User: Which surface of the target does this nanobody cover? The target is a carrier domain-containing protein from Actinomycetes, possibly just one domain of it.

Target: MSATTPAPVASSAPWDPRFEQVLRGALRLLSPGDVLAPDTCLSAAGMDSMSTIDTLMQLEDIYEVTFPDDRLTGETFATPGALWAVLGELRAAG

Starting nanobody: DVQLVESGGGLVQAGGSLRLSCAASGFTFSNDESYWGRQAPGKGREWVSGINDVDGTTAYASSVKGRFTISRDNAKNTLYLQMNNLKPEDTALYYCVKVVIFYDDDGHIQSFKLYWGQGTQVTVSS

Computed backbone of the complex, before any changes:
């Protein structure tokens, strides 16, 4: 299976813990010890269409933003980094 | 063009039950999903429950699991939300959502479009 060399610490992630908790709830194929990296492929980690919509709504609630229609794309939800970057843009605008 | 009309909201005492309906029209077949969401005054939109329109798989937010049941009547093209053991924090405008998903050649989500109903108010008094 995967190597178990140094496990990343969640507190060192580029995003806050609430974002990571939401994503891990949607990533049914990600083990608790696996790295959630900015370039992790979310679909390969188990995010499907239903969990994508759940994730969208949870993030809109937690961070008090609304994703515009032109950001409802596979690119936005491809990786944690892409999603966090869009979220950051929306928070700065609001 | 998708149109969604919710009904069944109202005022109910805590511990009570309501059944919401969402009549849908104008949508096309396949790869679609249906959801209930809610928005309390001054709050963001909260996902409540979803159902896959093709295989019937359901999911629920942890705050409502065990109390709410999503279902669908294909003959009537109507989505339902049975809400039991209602609490004051369930007070919100409830709306149904239809999601049309576009996939790329590899089967990954390319984009998606959400269609929203106007909502039906649910008020739970303590």
């Amino acid at each position: 299976m995967s190597a178990t060399t140094p496990a990343p610490v969640a507190s060192s992630a580029p995003w806050d813990p609430r974002f990571e908790q939401v994503l891990r709830g949607a990533l049914r194929l990600l083990s608790p010890g696996d790295v959630l990296a900015p370039d992790t492929c979310l679909s390969a980690a188990g995010m499907d269409s239903m969990s994508t919509i759940d994730t969208l709504m949870q993030l809109e609630d937690i961070y008090e933003v609304t994703f515009p229609d032109d950001r409802l794309t596979g690119e936005t939800f491809a990786t944690p980094g892409a999603l966090w970057a869009v979220l950051g843009e929306l928070r700065a605008a609001g | 063009d998708v149109q969604l009309v919710e009904s069944g909201g109202g005022l109910v005492q805590a511990g009570g039950s309501l059944r919401l309906s969402c009549a849908a029209s104008g949508f096309t077949f396949s790869n679609d999903e249906s959801y209930w969401g809610r928005q309390a005054p001054g709050k963001g939109r909260e996902w409540v429950s979803g159902i896959n329109d093709v295989d019937g798989t359901t999911a629920y937010a942890s705050s409502v699991k065990g109390r709410f049941t999503i279902s669908r009547d294909n003959a009537k093209n109507t989505l339902y939300l049975q809400m039991n053991n209602l609490k004051p924090e369930d007070t919100a405008l409830y709306y149904c959502v239809k999601v049309v998903i576009f996939y790329d050649d590899d089967g990954h989500i390319q984009s998606f479009k959400l269609y929203w109903g106007q909502g039906t108010q649910v008020t739970v008094s303590s």

Reply: It covers a helical stretch from Ser49 to Asp61 and a neighboring patch formed by loop residues Leu72 and Thr73 and helical residues Gly74 and Phe77. Numbering is sequential along each chain, with no antibody scheme. All structures and binding effects here are computed predictions, not laboratory measurements.

User: What happens with Glu33 to Ala in the nanobody's CDR1 and Lys113 to Arg in its CDR3?

Reply: Predicted binding is much weaker than for the starting design, so neither mutation is kept. Glu33 lies against the target's Ser49 and Met50, hydrogen bonding to the serine and to the methionine backbone, whereas alanine holds no lasting contact. Arg113 also loses the salt bridge that lysine makes with target Asp69. Either loss could contribute.

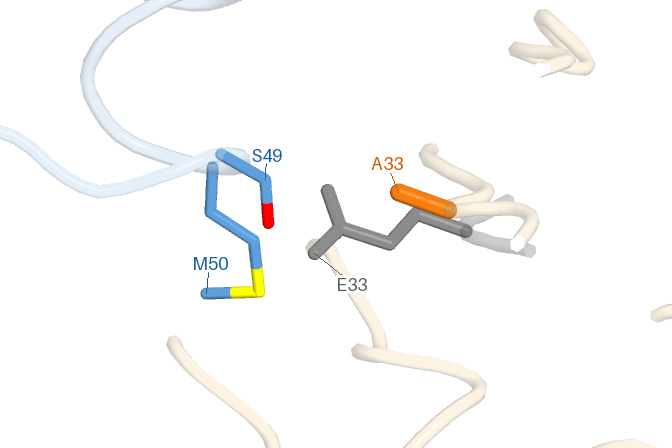
Glu33 to Ala, with the old side chain gray, the new one orange, and target Ser49 and Met50 blue. Here and below, any dashes link polar atoms that lie close in one sampled model; a bond that most other predictions lack is treated as absent in the text.

User: And Phe112 to Ala, in CDR3?

Reply: The calculation strongly disfavors it, and the starting design stays. Phe112 nestles among the target's Thr52, Ile53, Leu72 and Phe77 and shares a backbone hydrogen bond with Leu72. With alanine, the nanobody cannot be placed reliably, which suggests that the ring anchors it in this mostly nonpolar patch.

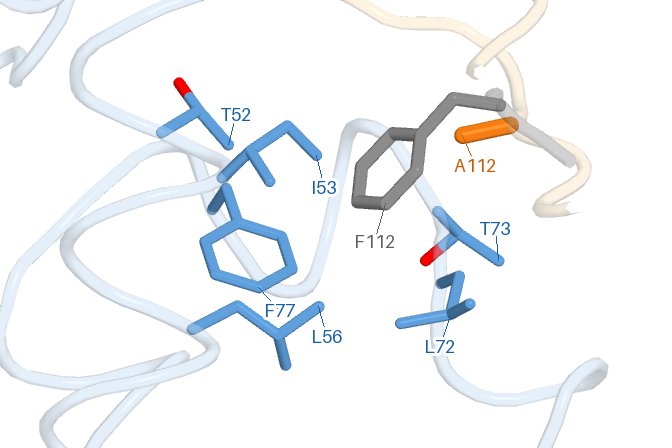
Phe112 to Ala, with target residues including Thr52, Ile53, Leu72 and Phe77.

User: What about Val97 to Trp, at the base of CDR3?

Reply: This is a poorer predicted binder, so valine remains. Both side chains rest on target Met57. The binder's Ser111 gains contact with target Thr73, but its framework Trp47 loses Met57, perhaps crowded out by the bulky new ring.

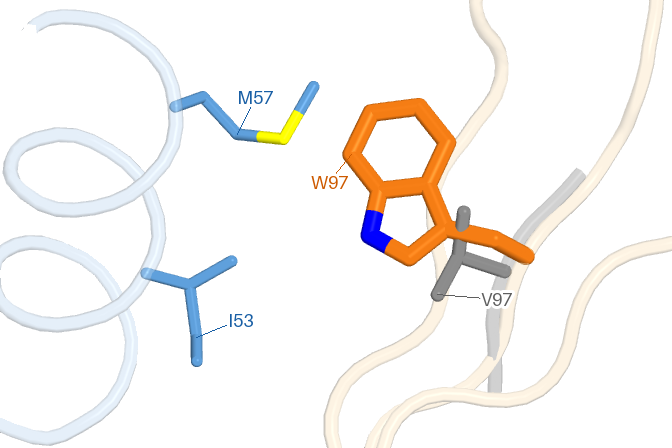
Val97 to Trp beside target Ile53 and Met57.

User: How do Ile51 to Pro in CDR2 and Phe112 to Ile fare?

Reply: The design is predicted to bind more weakly and is dropped. Ile112 keeps target Leu72 and Phe77 but loses Thr52, Ile53 and the backbone hydrogen bond. The nanobody shifts, with Pro51 settling on target Met50 and Ile101 on target Ser49. Isoleucine may fill the ring's space incompletely, though the proline could also be responsible.

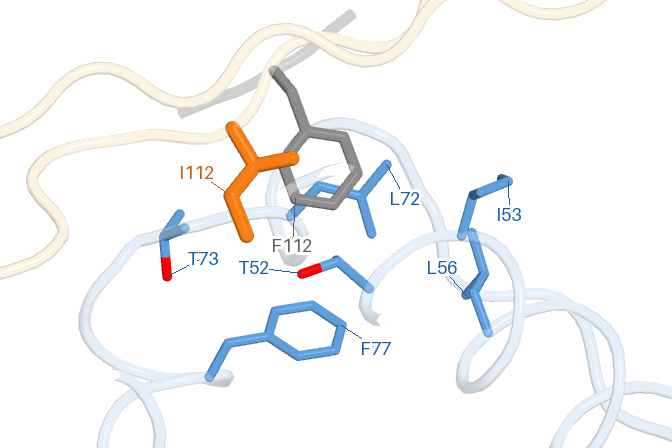
Phe112 to Ile, with target residues including Thr52, Ile53, Leu72 and Phe77.

User: What of Gln110 to Glu and Ser111 to Phe, both in CDR3?

Reply: Predicted binding is about the same, and the starting design stands. Residue 110 hydrogen bonds to target Gly74 through the backbone, which either side chain allows. Phe111 leans on target Thr73, which serine only grazes, without a net gain for the pair.

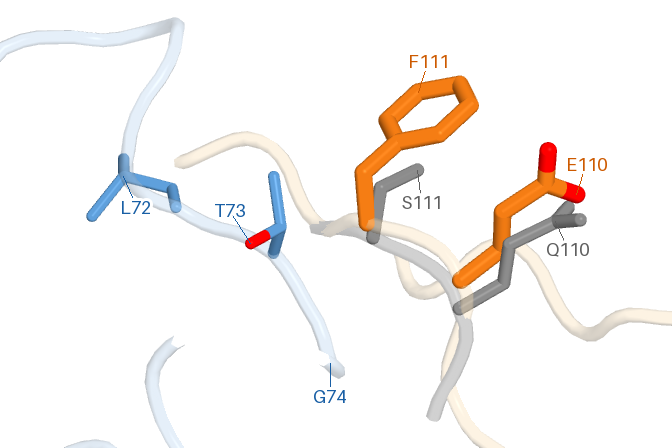
Gln110 to Glu and Ser111 to Phe near target Leu72, Thr73 and Gly74.

User: And Val99 to Ala with Ile109 to Leu, in the same loop?

Reply: The calculation favors this pair, making it the best design so far. Ala99 only brushes target Ile53, where valine sits snugly. Residue 109 trades target Ser49 for Gly74, and the binder's Phe112 gains target Leu56. The smaller residue at 99 may let the loop settle differently, but neither mutation can be credited alone.

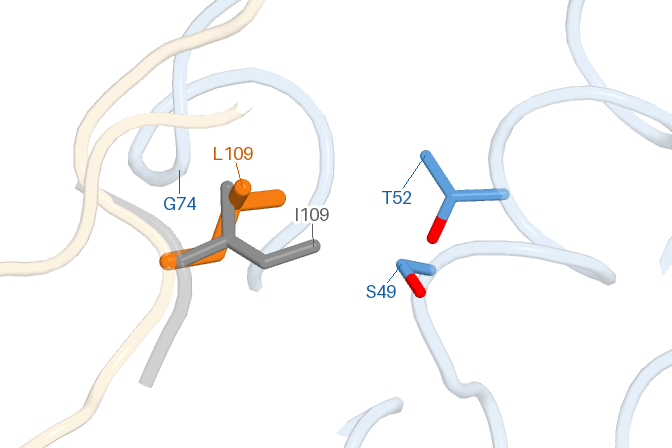
Ile109 to Leu with target Ser49, Thr52 and Gly74.

User: What does Ile101 to Phe in CDR3 do on that background?

Reply: It is predicted to bind more tightly and is carried forward. Isoleucine hardly reaches target Ser49, while phenylalanine lies against both Ser49 and Ile53. The larger ring probably covers more of the helix, outweighing the contact that the binder's Phe112 loses with target Leu56.

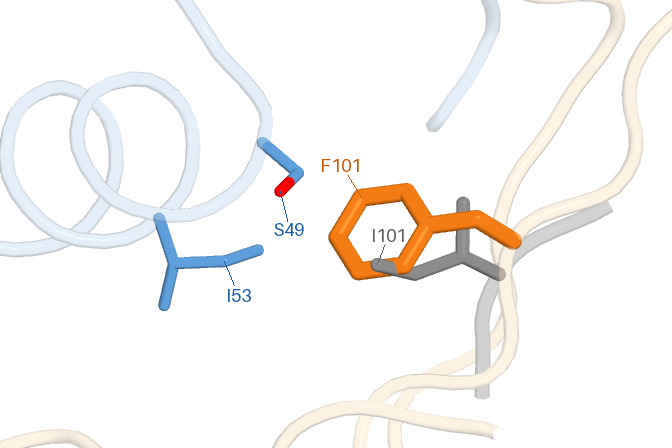
Ile101 to Phe beside target Ser49 and Ile53.

User: How about Tyr35 to Phe in CDR1 and Ala59 to Thr in CDR2?

Reply: The calculation sees little difference from the best design so far, so neither is adopted. Residue 35 keeps target Ile53 and exchanges Met50 for Met57, while residue 59 largely lets go of Met50. The binder's Phe112 swaps target Ile53 for Leu56. These nonpolar exchanges seem to balance out.

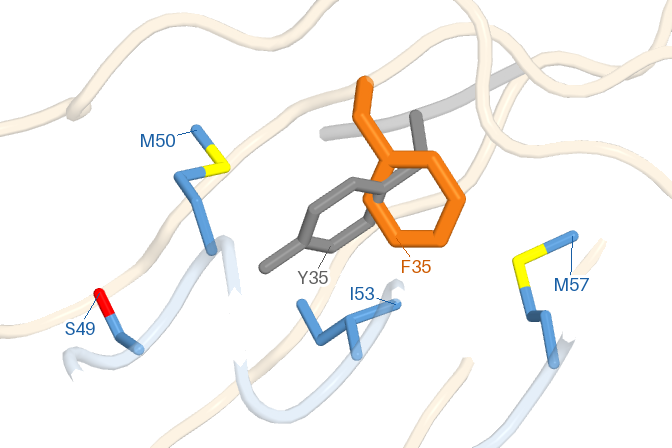
Tyr35 to Phe with target Ser49, Met50, Ile53 and Met57.

User: What follows from Phe101 to Val and Leu109 to Tyr?

Reply: This is a far poorer predicted binder, and both are discarded. Val101 loses the ring's hold on target Ser49 and Ile53. Tyr109 touches target Asp48 and Ser49 and hydrogen bonds to their backbones, and the binder's Leu114 gains target Ile53. Those additions may fail to replace the ring, or tyrosine may itself be costly.

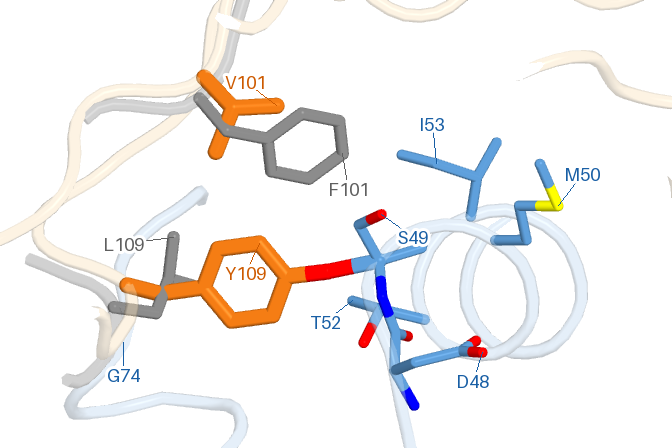
Phe101 to Val and Leu109 to Tyr, with target residues including Asp48, Ser49 and Ile53.

User: And Gly50 to Arg in the nanobody's CDR2, with Ser111 to Leu?

Reply: Predicted binding is weaker, so the pair is left behind. Arg50 presses on target Met50 and forms a salt bridge with Asp54, but the binder's Trp47 loses its contact with that aspartate. Leu111, like serine, only skims target residues 72 to 74. The new charge pair may not repay the packing it displaces.

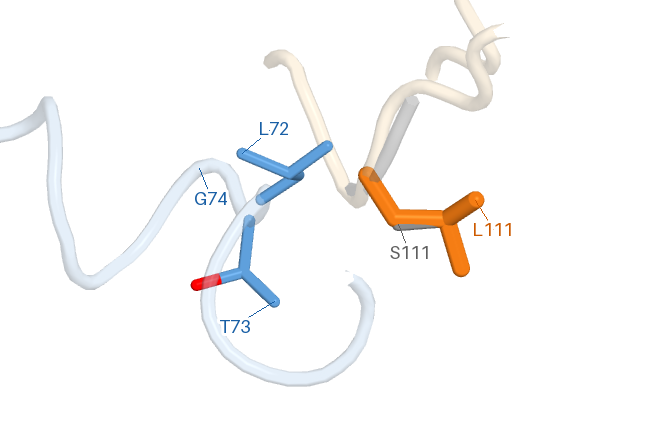
Ser111 to Leu near target Leu72, Thr73 and Gly74.

User: What does Gln110 to Leu do?

Reply: It leaves predicted binding essentially unchanged, and the best design so far stands. The hydrogen bond to target Gly74 persists, as expected for a link between two backbones.

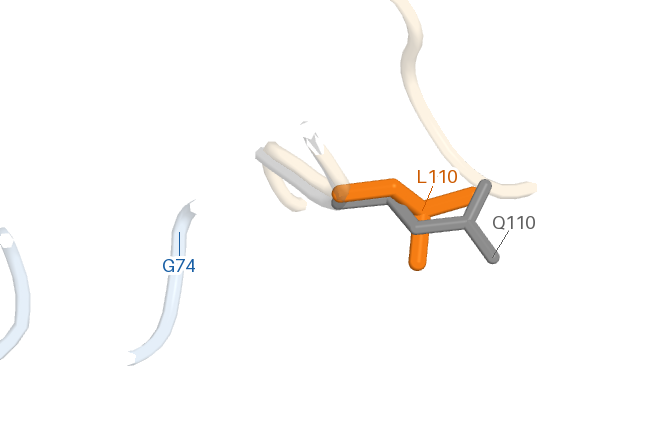
Gln110 to Leu beside target Gly74.

User: How do Phe101 to Pro and Tyr103 to Leu, in CDR3, turn out?

Reply: They are heavily disfavored by the calculation and are not kept. Pro101 gives up target Ser49 and Ile53, and Leu103 loses tyrosine's faint touch on Ser49, although the binder's Lys113 regains its salt bridge to target Asp69. This again suggests that the ring at 101 matters, though proline may also distort the loop and Leu103 may contribute.

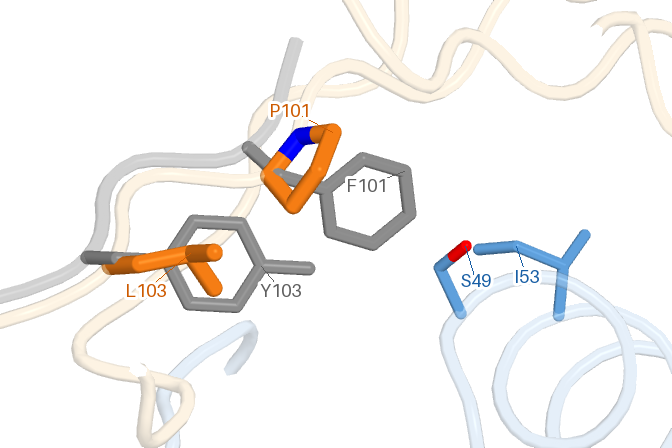
Phe101 to Pro and Tyr103 to Leu with target Ser49 and Ile53.

User: What about Phe29 to Ser in CDR1, together with Gln110 to Leu?

Reply: Predicted binding is stronger, and both mutations enter the best design so far. Residue 29 has no stable contact with the target in either form, Leu110 keeps the backbone bond to target Gly74, and the binder's Trp116 loses target Met57. Since Leu110 alone is neutral, Ser29 or the combination seems responsible, but the contacts do not explain why.

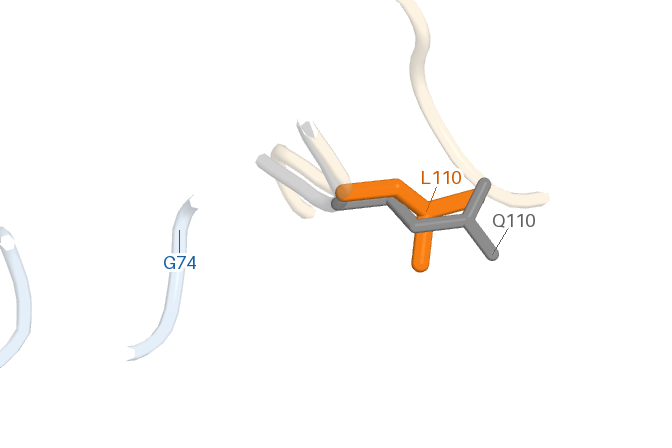
Gln110 to Leu next to target Gly74.

User: And Ala99 to Ile?

Reply: The design is predicted to bind much more weakly, so alanine stays. Ala99 by now rests on target Ile53, as does isoleucine. However, the binder's Phe101 loses Ile53 and its Glu33 loses the bond to the target's Met50 backbone, even as Lys113 and Trp116 regain target Asp69 and Met57, respectively. The branched side chain probably pushes its neighbors off the helix.

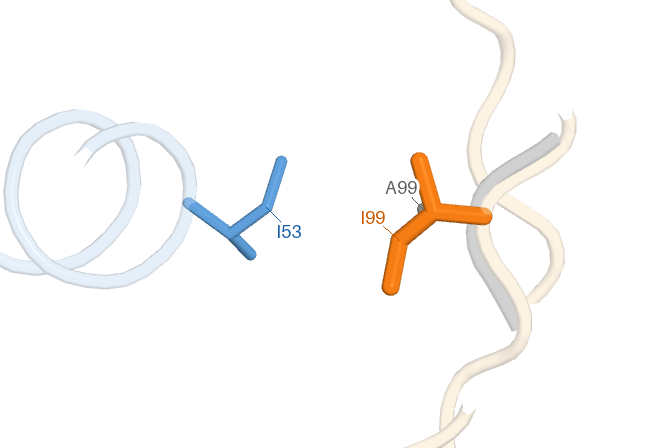
Ala99 to Ile beside target Ile53.

User: What happens with Asp55 to Thr in CDR2?

Reply: The calculation is indifferent, and aspartate is retained. Neither side chain engages the target steadily, which is probably why removing the charge matters little.

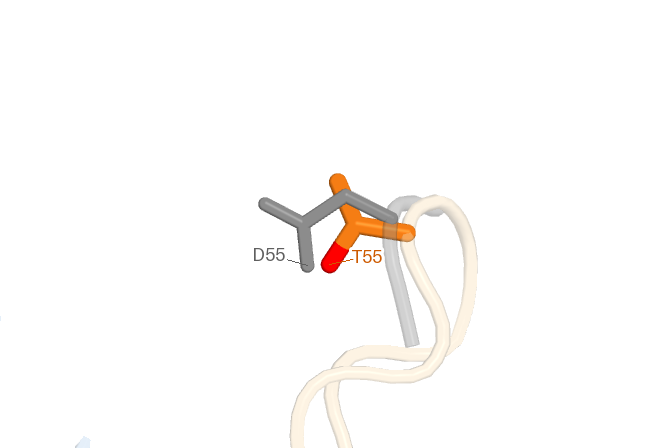
Asp55 to Thr, with no target residue near enough to draw.

User: How about the nanobody's Gly50 to Leu with Phe112 to Tyr?

Reply: Predicted binding is far weaker, and neither is adopted. Beforehand, Gly50 just grazes target Met50 and Phe112 sits among target Thr52, Ile53, Leu72 and Phe77. Afterward, no dependable binding arrangement emerges. A hydroxyl may be unwelcome in that patch, or leucine may be too large at 50; the pair cannot separate these explanations.

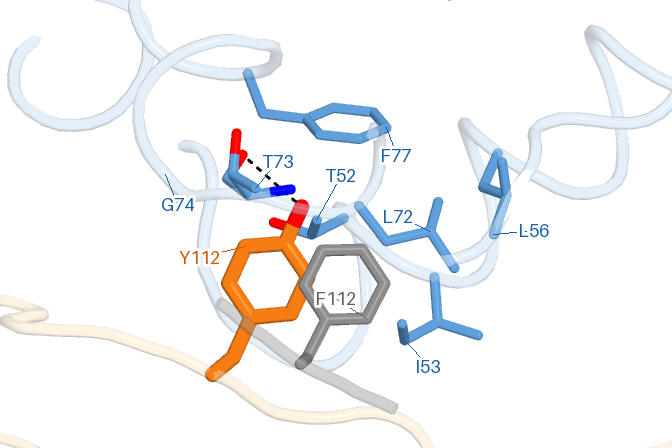
Phe112 to Tyr, with target residues including Thr52, Ile53, Leu72 and Phe77.

User: What does Tyr35 to Phe do by itself?

Reply: It gives a comparable predicted binder, so tyrosine remains. The ring again trades target Met50 for Met57 while keeping Ile53. The binder's Phe112 gains target Leu56 and its Trp116 gains Met57, but Glu33 loses its bond to the Met50 backbone. The extra packing may offset that polar loss.

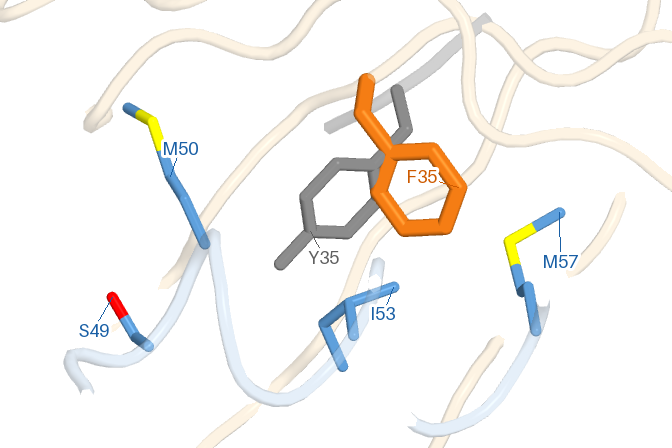
Tyr35 to Phe among target Ser49, Met50, Ile53 and Met57.

User: And Asp32 to Leu in CDR1, with Asp55 to Thr?

Reply: Predicted binding hardly moves, and neither is carried forward. Both positions lack lasting contact with the target before and after, so the new side chains appear to have nothing to grip.

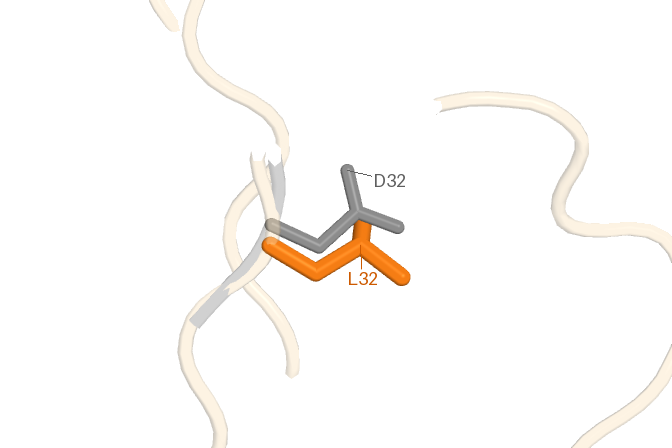
Asp32 to Leu, with no target residue close enough to show.

User: Which design is best overall, and what does this target want from a binder?

Reply: The best carries Phe29 to Ser, Val99 to Ala, Ile101 to Phe, Ile109 to Leu and Gln110 to Leu. Its predicted binding is far stronger than the starting design's, and its interface is modelled with confidence.

Its sequence: DVQLVESGGGLVQAGGSLRLSCAASGFTSSNDESYWGRQAPGKGREWVSGINDVDGTTAYASSVKGRFTISRDNAKNTLYLQMNNLKPEDTALYYCVKAVFFYDDDGHLLSFKLYWGQGTQVTVSS

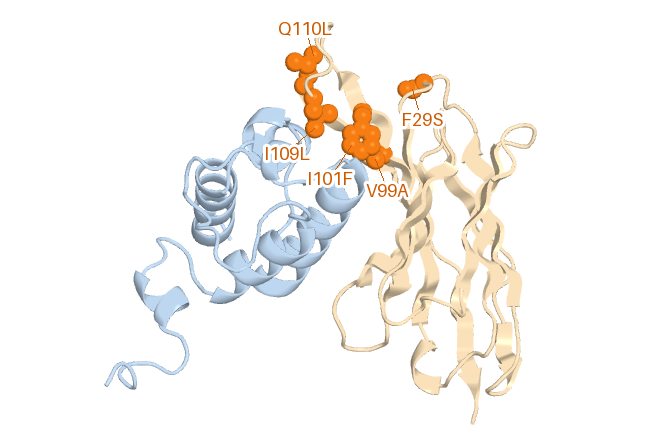
The whole final complex, with the target pale blue, the binder pale orange and the side chains that differ from the start as orange spheres.

The predictions favor two phenylalanines in CDR3: Phe112 against the target's Thr52, Ile53, Leu72 and Phe77, and Phe101 over its Ser49 and Ile53. They also favor a small residue at 99, apparently leaving room for Phe101 and for Glu33, which hydrogen bonds to target Ser49 and Met50.

Around this core, binder position 35 accepts tyrosine or phenylalanine, Trp47 covers target Asp54 and Met57, Arg45 pairs with target Glu60, and Leu109 rests on target Gly74. Position 110 bonds through its backbone and tolerates different side chains.

The calculation disfavors designs that replace either phenylalanine, add bulk at binder positions 50, 97 or 99, or lose Glu33, though several of these changes appear only alongside another mutation. An added salt bridge or hydrogen bond does not ensure stronger predicted binding when existing packing is lost.